# Mutations in a minibinder against tetratricopeptide repeat protein 26

The target is tetratricopeptide repeat protein 26 from Lepisosteidae.

Target sequence: MNQKARLAWELYLKMETSSESFSLLQLIANDCYKMGQFYYSAKAFDVLERLDPSPEYWEGKRGACVGIFQLILAGREPRETLREVLPLLRNTGNPQVEYIIRALRKWAKDNRVSL

Starting binder sequence: DEPPREALRDFREFFRERGGAFRRVLRRADRDSRRALKRLILILAFLIEMFEEVVDDDDDDNEELAERFHEVIIRVVELIEEFLDFLERIIDSQ

Co-folded model of the target and the binder:
Amino acid sequence: MNQKARLAWELYLKMETSSESFSLLQLIANDCYKMGQFYYSAKAFDVLERLDPSPEYWEGKRGACVGIFQLILAGREPRETLREVLPLLRNTGNPQVEYIIRALRKWAKDNRVSL
Amino acid sequence: DEPPREALRDFREFFRERGGAFRRVLRRADRDSRRALKRLILILAFLIEMFEEVVDDDDDDNEELAERFHEVIIRVVELIEEFLDFLERIIDSQ
Repeated sequence: MNQKARLAWELYLKMETSSESFSLLQLIANDCYKMGQFYYSAKAFDVLERLDPSPEYWEGKRGACVGIFQLILAGREPRETLREVLPLLRNTGNPQVEYIIRALRKWAKDNRVSL
Repeated sequence: DEPPREALRDFREFFRERGGAFRRVLRRADRDSRRALKRLILILAFLIEMFEEVVDDDDDDNEELAERFHEVIIRVVELIEEFLDFLERIIDSQ
């Protein structure tokens, strides 16, 4: 393979493998969300956001974190899981997220959940 | 279908068995190739960690989730193997 063809193939391979792996992570994040597996969805969106900061991924993470809280309120998720929700929300800096964090902290205090 | 715990061990062994190749490529490959490989490793490590958490959760409702992680992990391993083999061939040709 000549030098230019080899370079073109190297660039293609880097782009294809990175793009496909990222798409697979997006797939698992969305599938977990649809399945109501909000904990795993939130964790996947957090990784996506760190790899490619985008409103879509932080919005997905926020929605999944709210979903975790709803499961906790419904008794379908251990209250201790709330400890993992707060760190996921703190790394955004969004004012609406700060309101959510305050609401979660108030709920935890009222329900004797250690954060 | 292999038991989820056996699959988890196989995925972790993949990292151990290929560790020398990873280190060699990460030391000798160009900057863009190293970055791409590191992203793949990070994604794979994350997926394996989540798969382990699913397996350890011992919840009857987790079978579909475990299967989904297993399928995705297999595909990511295939991508890493193809990329790693390609990069090693480039390094060996120098």

All structures and outcomes here are computed predictions, not measurements.

## Binder residues around target Y40

Given V to W at position 54, the model expects binding that is greatly diminished relative to the starting design, which remains the parent sequence. Binder V54, in helix 2, rests against target Y40 and forms a backbone hydrogen bond with it. The candidate cannot be placed reliably on the target, which suggests that a bulky indole does not fit here.

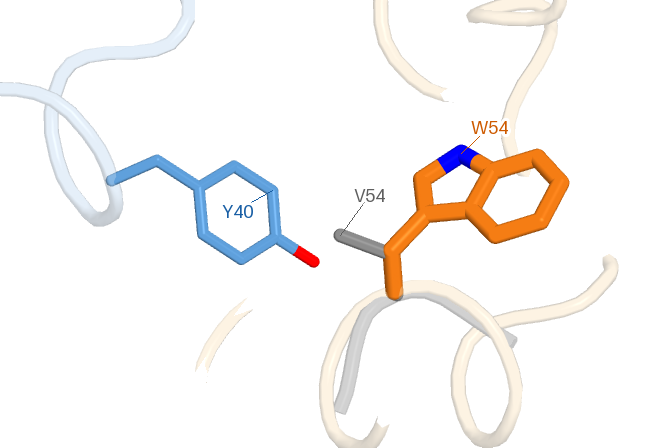
V to W at binder position 54 beside target Y40, with the old side chain in gray, the new one in orange and the target in blue. The close-ups each come from a single predicted structure, whose polar contacts are dashed; the text follows the consensus of the predictions, so the two can differ.

After E to V at position 53 and L to F at position 65, the binder is predicted to bind far more loosely. Binder E53, in helix 2, hydrogen bonds to target Y39 and touches Y40, while binder L65, in helix 3, sits among target M35, Q37 and Y40. No dependable complex emerges. Valine cannot make the side-chain hydrogen bond and phenylalanine may crowd its site, so either could be responsible.

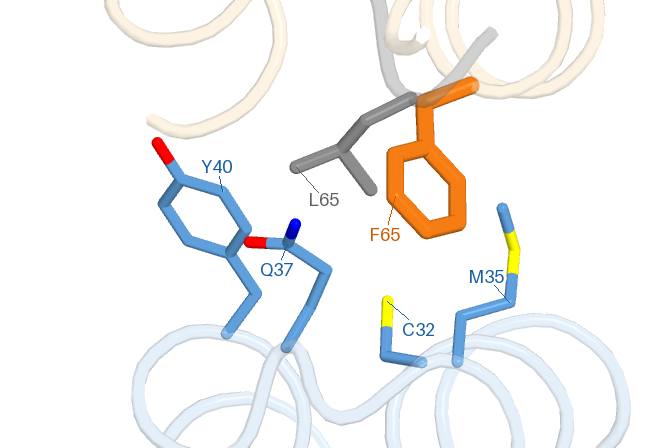
L to F at binder position 65, with target C32, M35, Q37 and Y40.

## Helix 2 and the C terminus of the binder

R to I at position 39 gives what is predicted to be a poorer binder than the parent sequence. Both side chains reach target L51 from helix 2, so the contacts do not explain the decline. Arginine stays.

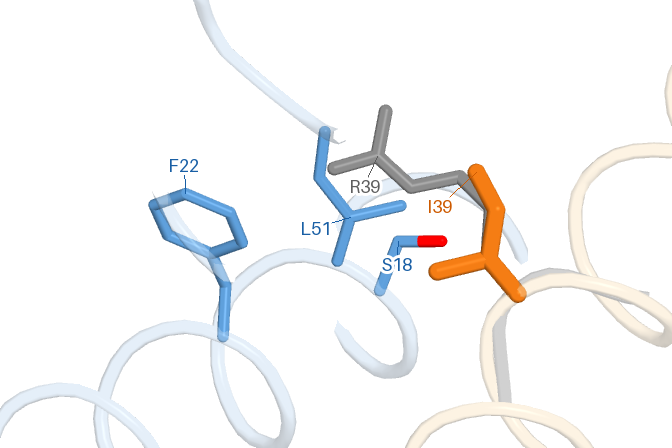
R to I at binder position 39, with target S18, F22 and L51.

If the binder is mutated from S to G at position 93, it is expected to bind about as strongly as before. Neither residue, at the end of helix 3, engages the target consistently. Elsewhere, binder R39 gains contact with target F22 and binder E53 loses contact with target Y40. The mutation is not kept.

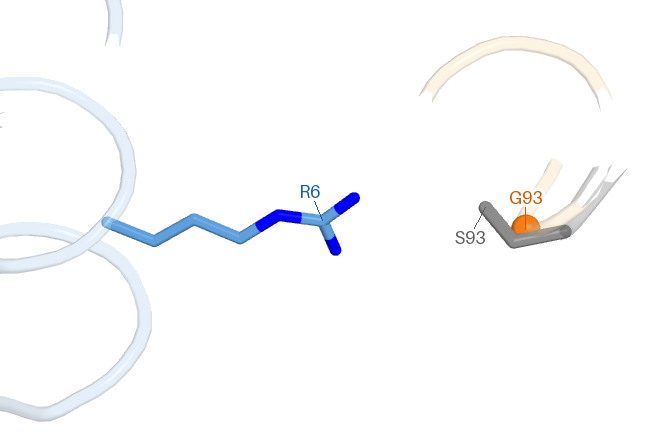
S to G at binder position 93, with target R6.

With L to I at position 40 in place, the modelled binder appears to outbind the parent sequence. Leucine in this helix 2 position touches target T17, whereas isoleucine also reaches target S21. Branching closer to the backbone may fit these small side chains better. Binder D30 also comes near the like-charged target E10, evidently without cancelling the gain. This candidate becomes the parent sequence.

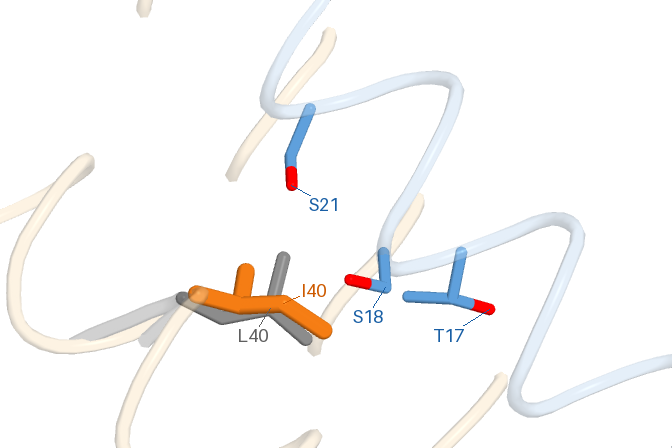
L to I at binder position 40, with target T17, S18 and S21.

## The target surface around D31, Y40 and V47

Given R to N at position 68, the model expects much weaker binding. From helix 3, binder R68 lies against target I28 and forms a salt bridge with target D31. Asparagine only grazes target I28 and M35. Being short and neutral, it cannot replace the charge pair, which probably accounts for much of the loss.

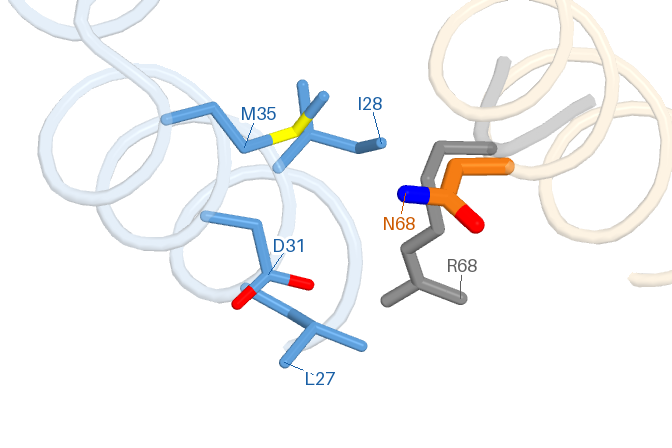
R to N at binder position 68, with target L27, I28, D31 and M35.

After M to Y at position 50, predicted binding is far looser. Binder M50, in helix 2, nestles against target Y40 and K43, but the candidate has no well-defined placement. A flexible methionine may follow this surface in a way that a rigid, wider ring cannot.

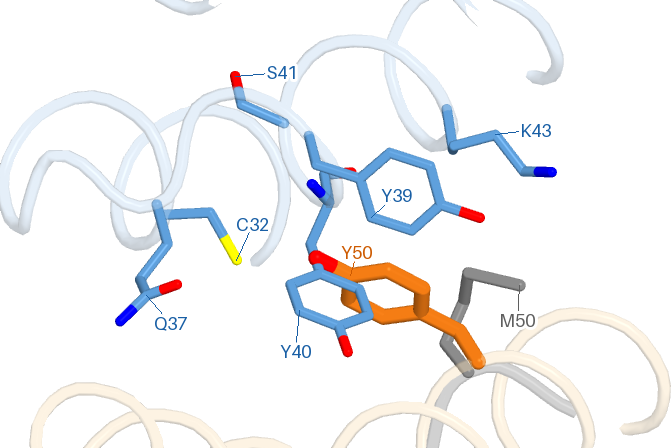
M to Y at binder position 50, overlaid on the parent's pose, with target residues including Y39, Y40 and K43.

D to E at position 32 with L to M at position 65 yields a poorer predicted binder than the parent sequence. Binder D32, in helix 2, touches target K14, whereas glutamate makes no lasting contact. Binder M65 keeps leucine's neighbours, target M35, Q37 and Y40, and adds target C32. Binder F86 also parts from target W9. The added contact does not secure a gain, and neither mutation can be blamed alone.

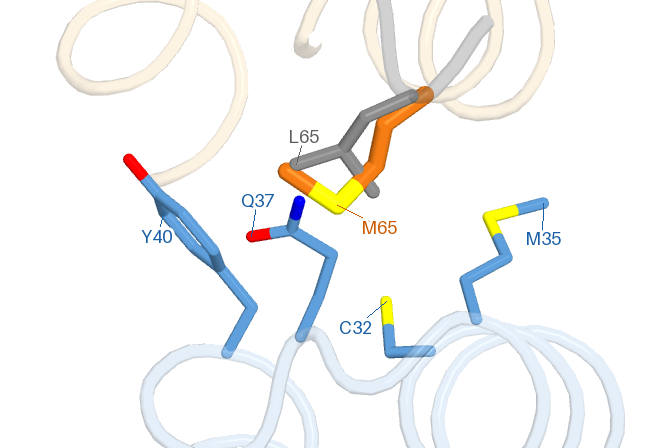
L to M at binder position 65, with target C32, M35, Q37 and Y40.

If the binder carries F to A at position 46 and L to E at position 65, it is expected to bind much less strongly. The ring of binder F46, in helix 2, covers target L25, K43, A44 and V47. Alanine removes that ring, while glutamate puts a charge where binder L65 meets target M35 and Y40. Either change could spoil hydrophobic packing, and the model finds no convincing arrangement of the two chains.

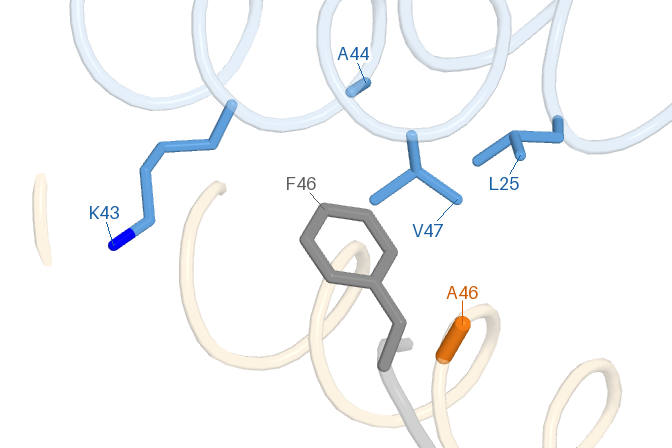
F to A at binder position 46, overlaid on the parent's pose, with target L25, K43, A44 and V47.

## The binder's first loop and its helices

With D to L at position 30 in place, the modelled binder appears to fall far short of the parent sequence. Binder D30, in the loop before helix 2, lies near the like-charged target E10 but forms a salt bridge with target K14. The candidate's position on the target is uncertain. The attraction to the lysine may be worth more than relief from the nearby negative charge.

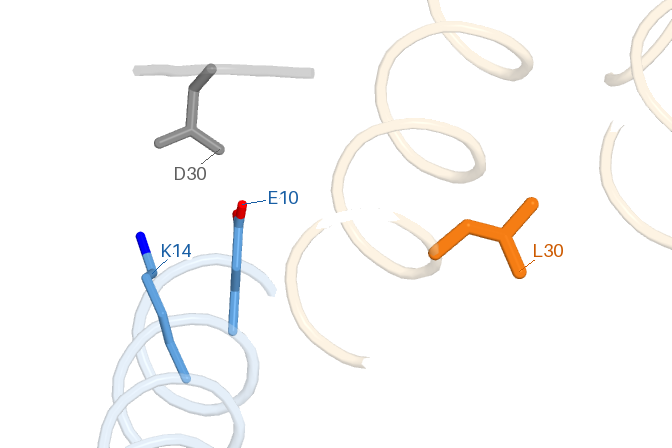
D to L at binder position 30, overlaid on the parent's pose, with target E10 and K14.

Given R to L at position 39 and L to S at position 79, the model expects sharply diminished binding. Binder L39 retains target L51 and adds S18, although binder L42 loses its hold on target L51. In helix 3, binder L79 leans on target E20 and S21, whereas serine offers only a hydrogen bond to E20. Lost nonpolar bulk may matter, but replacing binder R39 with isoleucine is also unfavorable, so both mutations may contribute.

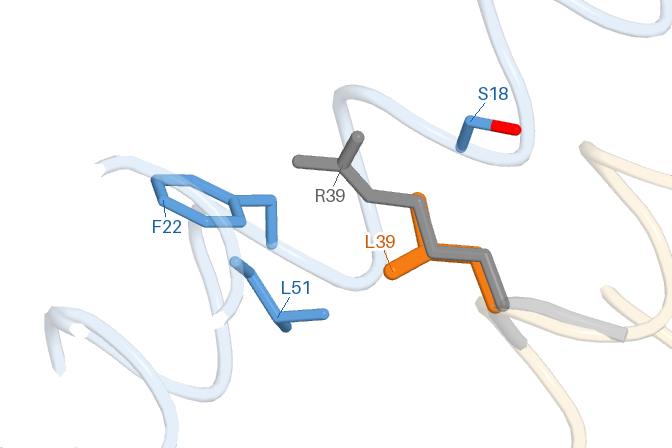
R to L at binder position 39, with target S18, F22 and L51.

After F to Q at position 69, the binder is predicted to hold the target much more loosely. Binder F69 projects from helix 3 onto target I28, C32 and Y40. Glutamine gives no trustworthy complex, plausibly because a polar amide is a poor substitute for a phenyl ring on this largely nonpolar patch.

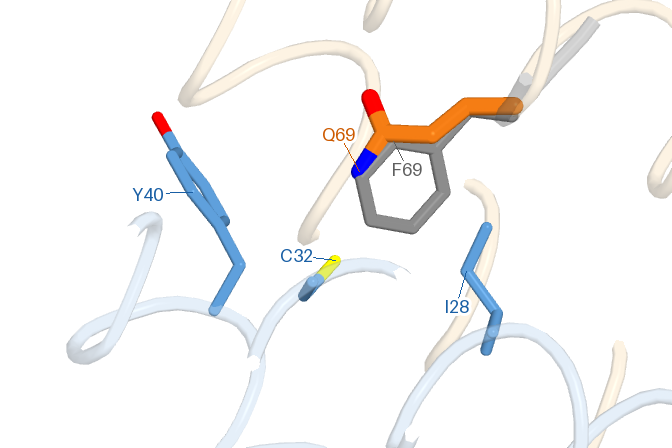
F to Q at binder position 69, overlaid on the parent's pose, with target I28, C32 and Y40.

N to T at position 62 with F to L at position 83 makes a better predicted binder than the parent sequence. Both positions lie in helix 3. Binder residue 62 only brushes target Q37 before and after. Binder F83 meets target L13, K14 and T17, whereas leucine keeps only K14. Binder F69 also loses target Y40, and binder I90 loses target E10. These contacts do not explain the gain, and neither mutation is tested alone. Both enter the parent sequence.

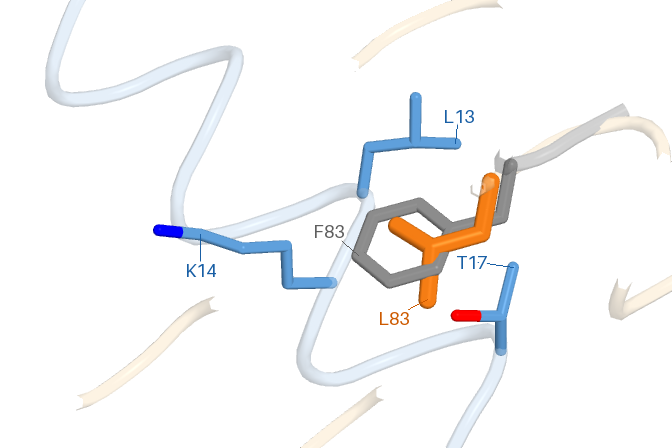
F to L at binder position 83, with target L13, K14 and T17.

If this new parent sequence is mutated from L to R at position 26, it is expected to bind less strongly. Neither residue in this helix 1 position has a persistent target partner, yet binder L42 loses target L51 and binder V76 loses target L24. The effect may be indirect, through a shift in how the binder's helices sit together.

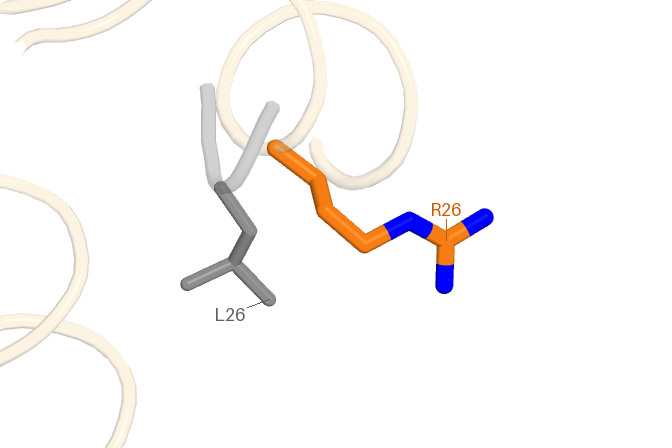
L to R at binder position 26, with no target residue near enough to draw.

## The target surface around I28, V47 and L51

With L to A at position 42 and F to Y at position 69 in place, the modelled binder appears to underperform the parent sequence by a wide margin. Alanine in helix 2 no longer reaches target L51, and binder R39 loses that contact too. Binder Y69 keeps target I28 but not C32. Uncovering target L51 and bringing a hydroxyl to a nonpolar patch are both plausible causes, which this candidate cannot separate.

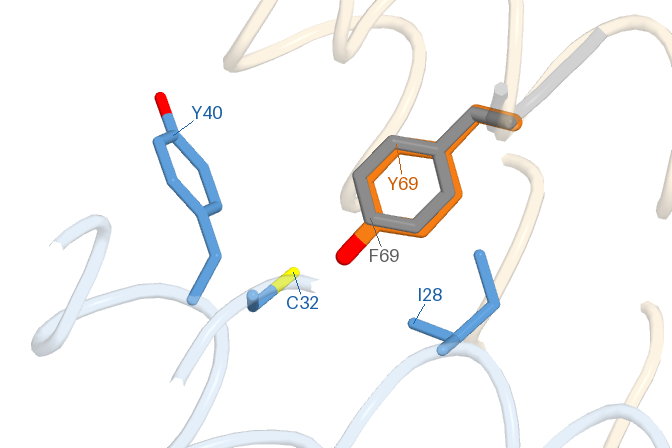
F to Y at binder position 69, with target I28, C32 and Y40.

Given F to M at position 46, the model expects greatly reduced binding. Where binder F46 spans target L25, K43, A44 and V47, methionine reaches only V47. New contacts nearby, including a salt bridge from binder E53 to target K43, do not compensate. Hydrophobic character alone seems insufficient here, and the breadth of the ring probably matters.

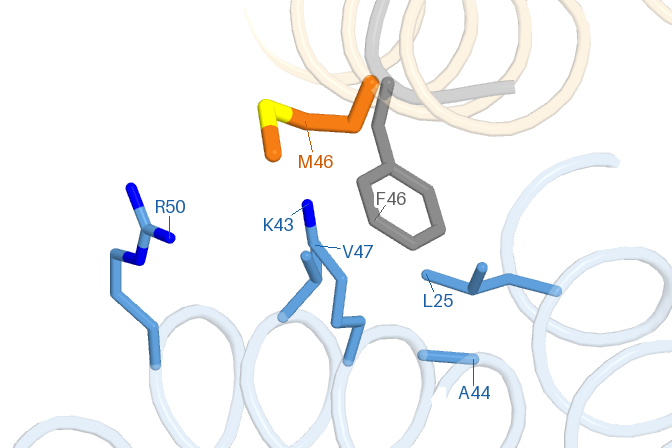
F to M at binder position 46, with target L25, K43, A44, V47 and R50.

## The whole interface

The best design carries L to I at position 40, N to T at position 62 and F to L at position 83. It is predicted to bind far better than the starting design, and its interface is modelled with confidence.

Final binder sequence: DEPPREALRDFREFFRERGGAFRRVLRRADRDSRRALKRIILILAFLIEMFEEVVDDDDDDTEELAERFHEVIIRVVELIEELLDFLERIIDSQ

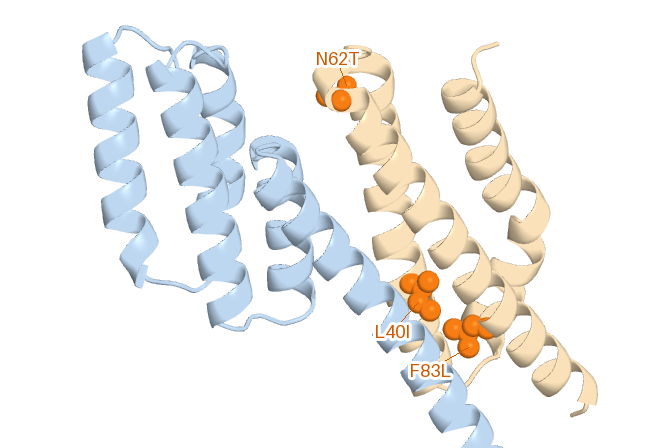
The final complex, with the target in pale blue, the binder in pale orange and side chains that differ from the start as orange spheres.

The predictions favor a closely fitted hydrophobic face on binder helices 2 and 3. It has phenylalanine at position 46 against target L25, K43, A44 and V47, and at position 69 against target I28 and C32. Around target Y40, they favor flexible M50 and compact V54 on the binder over large aromatics. Binder L42, L65 and L79 also line this face, although their replacements are tested only in pairs. Isoleucine is preferred to leucine at position 40, and binder T62 and L83 are favored as a combination.

Charged binder residues complete the preferred interface: R68 pairs with target D31, D30 pairs with target K14, and R39 lies along target L51, hydrogen bonding to its backbone in the final model. The predictions argue against neutralizing these residues, crowding target Y40, removing the ring at position 46 or making position 69 polar.